Target, a PadR family transcriptional regulator from Micrococcales: MLPLVVLQLIQQEESYGYELVERLTALDLEVSTGLVYPVLNRLERDSLVTTFSRSSPSGPPRKYFALTDAGEIALAVARHQWEQTATAVSEAIELERQ

Starting antibody Fv, numbered sequentially along its heavy (H:) and light (L:) chains: VH: EVQLVESGGGLVKPGGSLKLSCTASGFTFSDYDMSWVRQTPEKRLEWVAFIENKDGKTYYPDTVKGRFTISRDNAENTLYLQMSSLKSEDTAIYYCARGGMDGLDYWGLGTTLTVSS VL: DIQMTQSPSSLSASLGGRVTITCKASQDIEKDLAWYQHKPGKGPRLLIHYASLREPGIPSRFSGSGSGRDYSFSISNLEPEDVATYYCLQTYGSYSFGAGTKLELK

This is the structural model for those sequences.
Amino acid sequence: MLPLVVLQLIQQEESYGYELVERLTALDLEVSTGLVYPVLNRLERDSLVTTFSRSSPSGPPRKYFALTDAGEIALAVARHQWEQTATAVSEAIELERQ
Amino acid sequence: EVQLVESGGGLVKPGGSLKLSCTASGFTFSDYDMSWVRQTPEKRLEWVAFIENKDGKTYYPDTVKGRFTISRDNAENTLYLQMSSLKSEDTAIYYCARGGMDGLDYWGLGTTLTVSS
Amino acid sequence: DIQMTQSPSSLSASLGGRVTITCKASQDIEKDLAWYQHKPGKGPRLLIHYASLREPGIPSRFSGSGSGRDYSFSISNLEPEDVATYYCLQTYGSYSFGAGTKLELK
Repeated sequence: MLPLVVLQLIQQEESYGYELVERLTALDLEVSTGLVYPVLNRLERDSLVTTFSRSSPSGPPRKYFALTDAGEIALAVARHQWEQTATAVSEAIELERQ
Repeated sequence: EVQLVESGGGLVKPGGSLKLSCTASGFTFSDYDMSWVRQTPEKRLEWVAFIENKDGKTYYPDTVKGRFTISRDNAENTLYLQMSSLKSEDTAIYYCARGGMDGLDYWGLGTTLTVSS
Repeated sequence: DIQMTQSPSSLSASLGGRVTITCKASQDIEKDLAWYQHKPGKGPRLLIHYASLREPGIPSRFSGSGSGRDYSFSISNLEPEDVATYYCLQTYGSYSFGAGTKLELK
């Protein structure tokens, strides 16, 4: 679930690591850097996101994240799987009410 | 436990060369950027080199650019700093540091380089 | 280059007291600022990153704040193990450190 939300937020707007933590918190997903940073590292290692910088080439810059083409595909698949899960959960809850 | 152990420091004459090593353990070395930072005799901290984990891209301040080369061997969990054309100003304790998203989050104990006639 | 002006250069305070150290950047660094504790014979220890976020295992008596160019670091309820030199580091552009603040107990 967290990887899906992270990919979705990056697709909407390229962000650096702590900015993503703030954006997740604004969605009432109380997360820490200890939860978010490993997800970002794995997404980068899997080539679903890539990094770029806005600052001088003379030093290590702030790292921003963007989706790759593979990341866009992974996001679409994960969104579809989530929609199927959400439908199934809703159906199960409706059965209990009966 | 994260551990970083520097070695290879010593006494070198001006114009000389020396290679420092840093052996890493307790974490997946290839997942992290790495850096060298030095402490001068005046107790100032100065960043001297940085290497990215993904593309191996390197960065240096102007004070050492062209004289220092950072490199890594992920199979041996080892970071290197090749120093040449050494000056007395390069005398310092050299620290190996791990680069996470939190910044330089773990440091070694340092190894001392003295550049003197 | 981004210059960090750290004040004061030294402090003397009593056990149980509170101290505050400041760093001012030569430009806006967007909270890309960390605070380190350094004791002789050891490597620097990361205390706080992103201006205010404590690292795991760092006691709440250590705190940081600030934005833009102006940043502060405070230690409350001072203990003997807090005797050290403290440094800020900006990581917004090419890395640079403040000059350090040596803390001693009275």

All structures and binding effects here are computed predictions, not experimental measurements.

## Step 1: L:E30

What does L:E30→Q do in CDR-L1?

It is predicted to diminish binding, so the starting design stays. The glutamate forms a salt bridge with target R62 (target residues carry no prefix). Glutamine has a similar shape without the charge, but the mutant cannot be placed reliably on the target, leaving the cause uncertain.

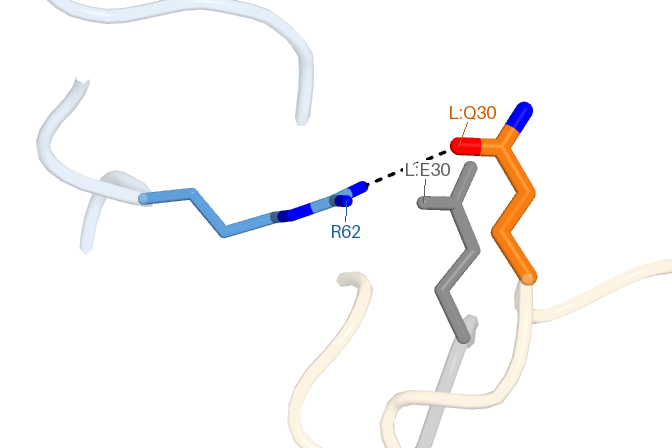
L:E30→Q beside target R62, with the old side chain gray, the new one orange and the target blue. These views use one predicted model apiece and draw its polar contacts as dashes; the text counts only contacts that most of the models share.

## Step 2: L:Y50

How does L:Y50→K fare in CDR-L2?

The mutant is inferior by the score and is dropped. The tyrosine rests against Y16 and Y18 and hydrogen-bonds to Y16. No dependable binding geometry emerges for lysine, though a flexible, charged chain is plausibly a poor substitute for a ring among aromatic neighbors.

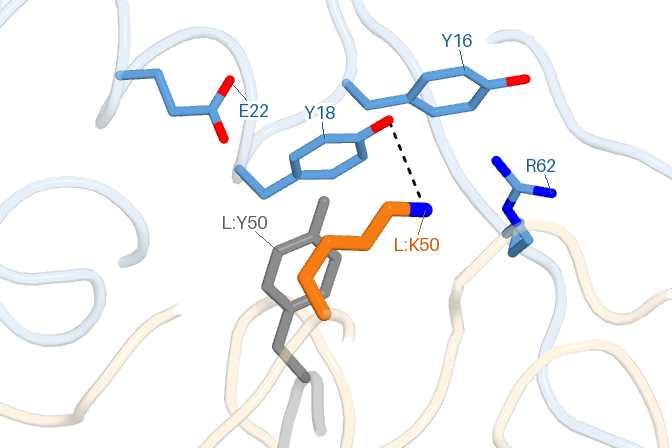
L:Y50→K with target Y16, Y18, E22 and R62.

## Step 3: H:F50

What follows from adding a hydroxyl in CDR-H2 with H:F50→Y?

Predicted binding is essentially unchanged, and phenylalanine stays. Either ring lies against P60 in a target loop. Proline pairs well with aromatic faces, and the hydroxyl finds no target partner.

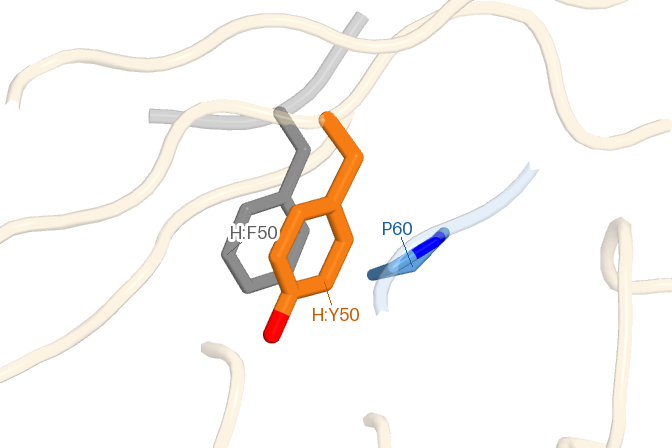
H:F50→Y next to target P60.

## Step 4: H:G100

What happens when H:G100→I adds a side chain in CDR-H3?

The mutation is predicted to boost binding, and this becomes the best design so far. Glycine has no consistent contact with the target, whereas isoleucine nestles against the helical residues T33 and Y37 and hydrogen-bonds through its backbone to Y18.

Other contacts shift too. H:M101 leaves F65 for Y18 and V36, and L:K31 gains a salt bridge with E22, while H:D102 loses Y37 and L:Y50 loses its hydrogen bond to Y16. The gain probably comes from covering nonpolar surface and reseating the loop.

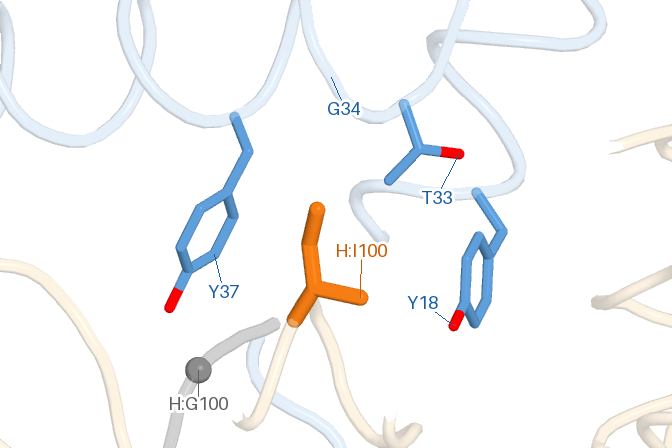
H:G100→I among target Y18, T33, G34 and Y37.

## Step 5: H:D102

Further along CDR-H3, what is the effect of H:D102→L?

Leucine is predicted to stabilize the complex and is carried forward. The aspartate touches Y16 without forming a salt bridge. Leucine instead meets P60, P61 and R62, and the backbone of H:D31 gains a hydrogen bond to Y37. A hydrophobic side chain likely suits this proline-rich loop and avoids the cost of stripping water from a carboxylate.

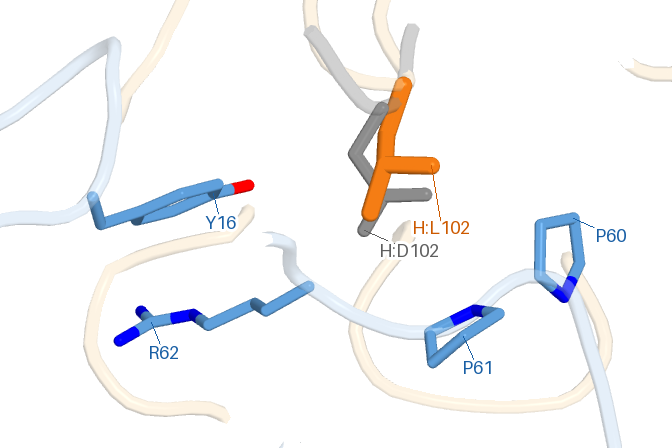
H:D102→L with target Y16, P60, P61 and R62.

## Step 6: H:I100

How does an aromatic ring compare, as in H:I100→Y?

Predicted binding is diminished, so isoleucine remains. Tyrosine still touches T33 and Y37, but the backbone hydrogen bond to Y18 disappears. Neighboring H:M101 loses its own backbone bond to Y18 and its contacts with T33 and V36. It regains F65, and H:D33 and H:N53 form polar links to K63, apparently without compensating. The bulky ring seems to displace the loop.

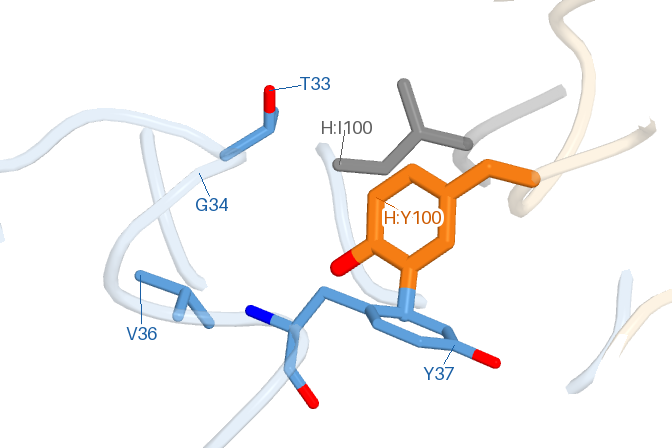
H:I100→Y among target T33, G34, V36 and Y37.

## Step 7: H:M101

What does H:M101→F do to the same loop?

It is superior by the score and joins H:I100 and H:L102 in the best design so far. Methionine contacts G17, Y18, T33, V36 and Y37. Phenylalanine gives up V36 but keeps the rest and reaches L40 and F65, while its backbone hydrogen bond moves from Y18 to Y16. Elsewhere, L:H49 gains a hydrogen bond to T33 and L:L53 loses touch with E22. A rigid, nonpolar ring probably fills this largely hydrophobic pocket more completely.

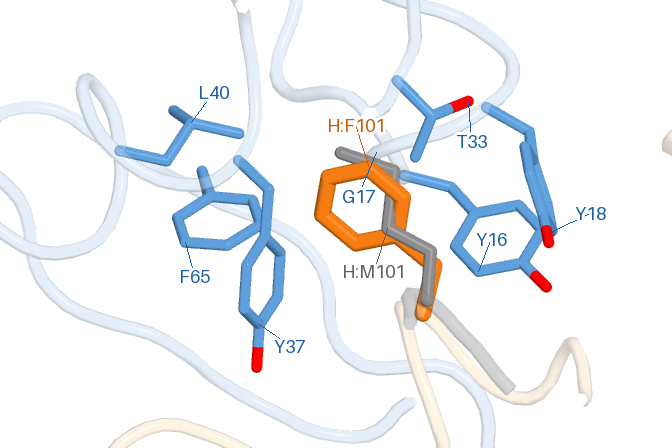
H:M101→F surrounded by target Y16, G17, Y18, T33, Y37, L40 and F65.

## Step 8: L:Y95

Does enlarging a CDR-L3 ring with L:Y95→W matter?

The two designs are about level by the score, and tyrosine is kept. Both rings lean on P60. Contacts from H:D33 and H:E52 to K63 and from L:L53 to Y18 appear, but H:L102 loses P61 and R62, and L:E30 loses its salt bridge to R62. These changes may offset one another.

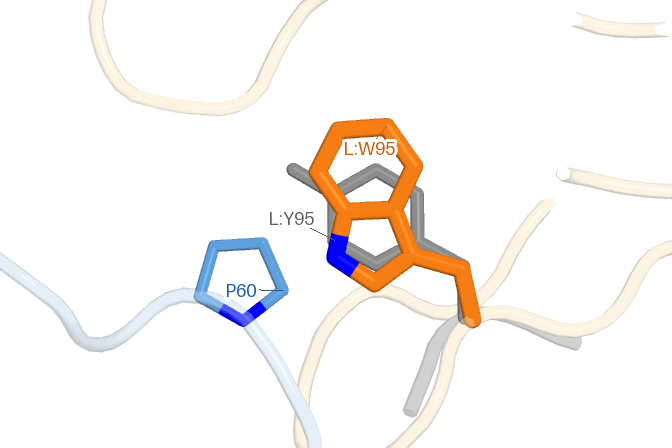
L:Y95→W next to target P60.

## Step 9: L:D32

What is the result of L:D32→T in CDR-L1?

Threonine is predicted to destabilize the complex severely and is discarded. Aspartate both hydrogen-bonds to Y16 and forms a salt bridge with R62, whereas threonine manages only a hydrogen bond to R62. This suggests that the site depends on a carboxylate able to engage both residues.

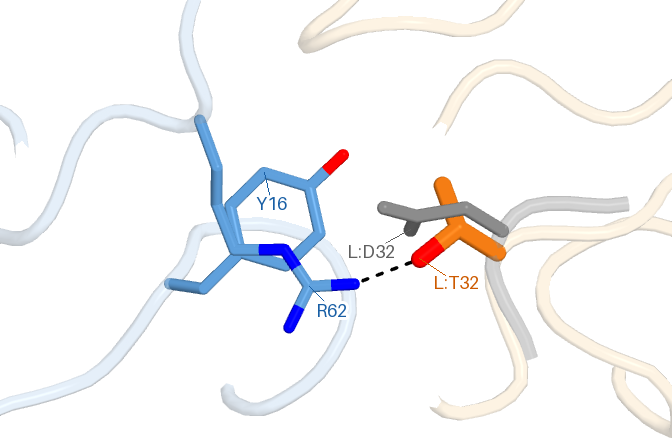
L:D32→T with target Y16 and R62.

## Step 10: H:E52

What comes of exchanging a charge for a ring in CDR-H2 with H:E52→F?

The complex is predicted to be about as stable as before, so glutamate stays. Its salt bridge with K63 gives way to phenylalanine contacts with P60, P61 and K63. L:S94 gains a backbone-to-backbone hydrogen bond with P57, while H:L102 loses P61. Nonpolar contact appears to make up for the lost charge pair.

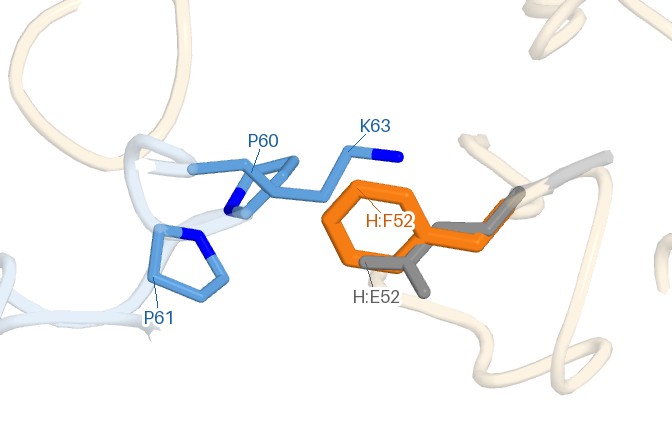
H:E52→F with target P60, P61 and K63.

## Step 11: L:E30

How does L:E30→H fare in the current design?

It leaves predicted binding much the same and is not adopted. Histidine loses the salt bridge to R62 but preserves the backbone hydrogen bond to it. The charge therefore seems dispensable here, unlike that of L:D32. Glutamine was tried in a different background, and the contacts do not explain why it did worse.

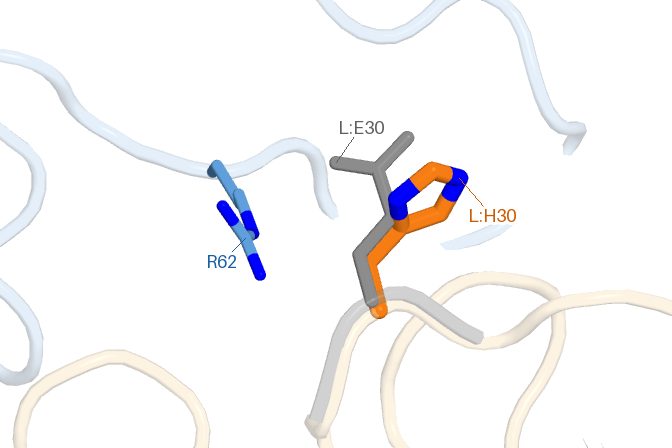
L:E30→H beside target R62.

## Step 12: H:D31

What does H:D31→T change in CDR-H1?

By the score, very little, and aspartate is retained. It forms a salt bridge with R45 in the starting design, but by now its contact is a backbone hydrogen bond to Y37, which threonine makes equally well. H:L102 loses its contact with P61 at no evident cost.

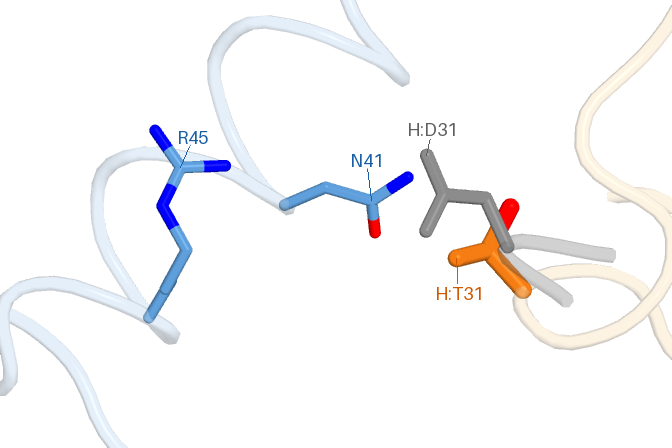
H:D31→T near target N41 and R45.

## Step 13: H:F101

What is the effect of a hydroxyl on the CDR-H3 ring, H:F101→Y?

The mutation is predicted to destabilize the complex, so phenylalanine stays. Tyrosine keeps G17, Y18, T33, Y37 and L40 and hydrogen-bonds to the backbone of Y37, while the backbone of H:D31 gains a bond to N41. However, the F65 contact and the backbone bond to Y16 are lost. Fitting a polar tip into this pocket probably costs more than the new bonds repay.

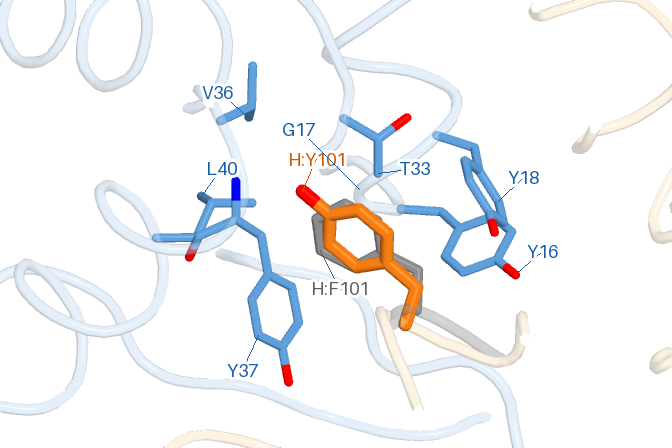
H:F101→Y among target Y16, G17, Y18, T33, V36, Y37 and L40.

## Step 14: L:Y50

How does L:Y50→W compare in CDR-L2?

Tryptophan is predicted neither to boost nor to diminish binding appreciably, and tyrosine is kept. It preserves the contacts with Y16, Y18 and E22, extends to E19 and R62, and hydrogen-bonds to E22. Together with the lysine result, this suggests that an aromatic face matters here, while extra reach adds little.

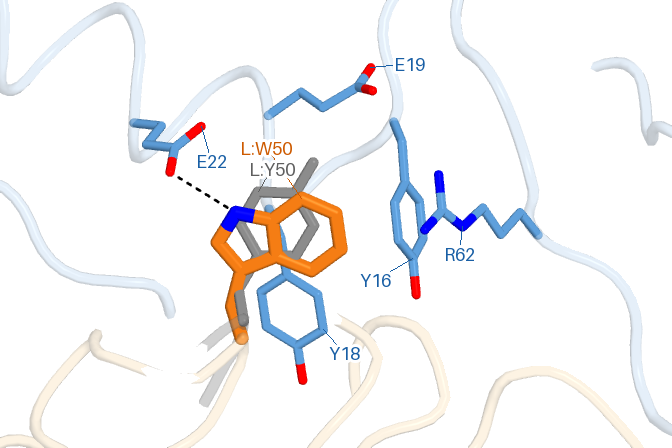
L:Y50→W with target Y16, Y18, E19, E22 and R62.

## Step 15: H:I100

Does moving the side-chain branch with H:I100→L make a difference?

The score is roughly unchanged, and isoleucine remains. Leucine reproduces both the packing against T33 and Y37 and the backbone hydrogen bond to Y18. The site seems to favor a medium-sized aliphatic group, wherever it branches.

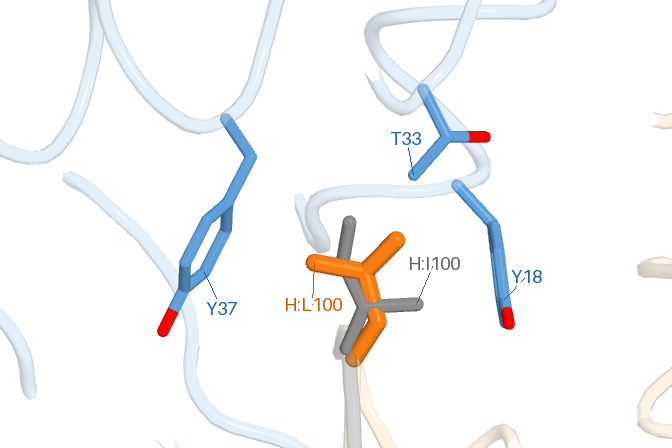
H:I100→L with target Y18, T33 and Y37.

## Step 16: L:D32

What happens when L:D32→E lengthens the side chain?

Predicted stability holds about steady, so aspartate stays. Glutamate keeps the hydrogen bond to Y16 and the salt bridge with R62, and also lies against both residues. H:F101 loses its backbone bond to Y16 with no clear net penalty. Set beside threonine, this points to the carboxylate mattering more than its exact reach.

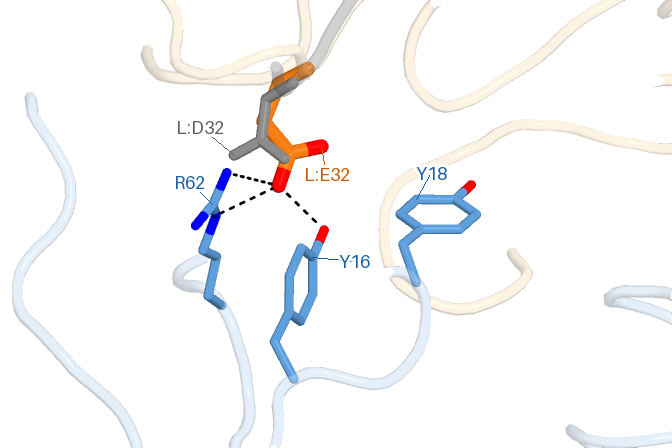
L:D32→E with target Y16, Y18 and R62.

## The resulting design

The best design overall carries H:G100→I + H:M101→F + H:D102→L, all in CDR-H3. It is far superior to the start by the score, although its predicted interface is only moderately certain.

Its sequence: VH: EVQLVESGGGLVKPGGSLKLSCTASGFTFSDYDMSWVRQTPEKRLEWVAFIENKDGKTYYPDTVKGRFTISRDNAENTLYLQMSSLKSEDTAIYYCARGIFLGLDYWGLGTTLTVSS VL: DIQMTQSPSSLSASLGGRVTITCKASQDIEKDLAWYQHKPGKGPRLLIHYASLREPGIPSRFSGSGSGRDYSFSISNLEPEDVATYYCLQTYGSYSFGAGTKLELK

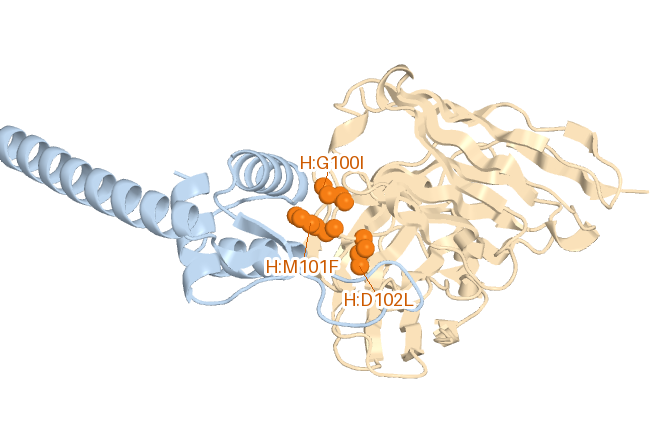
The whole final complex, with the target pale blue, the binder pale orange and the side chains that differ from the start as orange spheres.

## What this target wants

The predictions favor a hydrophobic CDR-H3. That means isoleucine or leucine at H:100 against T33 and Y37, phenylalanine at H:101 in the pocket reaching L40 and F65, and leucine at H:102 beside the loop from P60 to R62.

Around this core, they favor a carboxylate at L:32 linking Y16 and R62, and an aromatic ring at L:50 against Y16 and Y18. The rings at H:50 and L:95 flank P60 and tolerate the aromatic swaps tried. Charge appears less important at H:31, H:52 and L:30, each of which accepts at least one replacement without predicted gain or loss.

The predictions argue most strongly against threonine at L:32. They also disfavor tyrosine at H:100 or H:101, lysine at L:50 and, in the starting background, glutamine at L:30.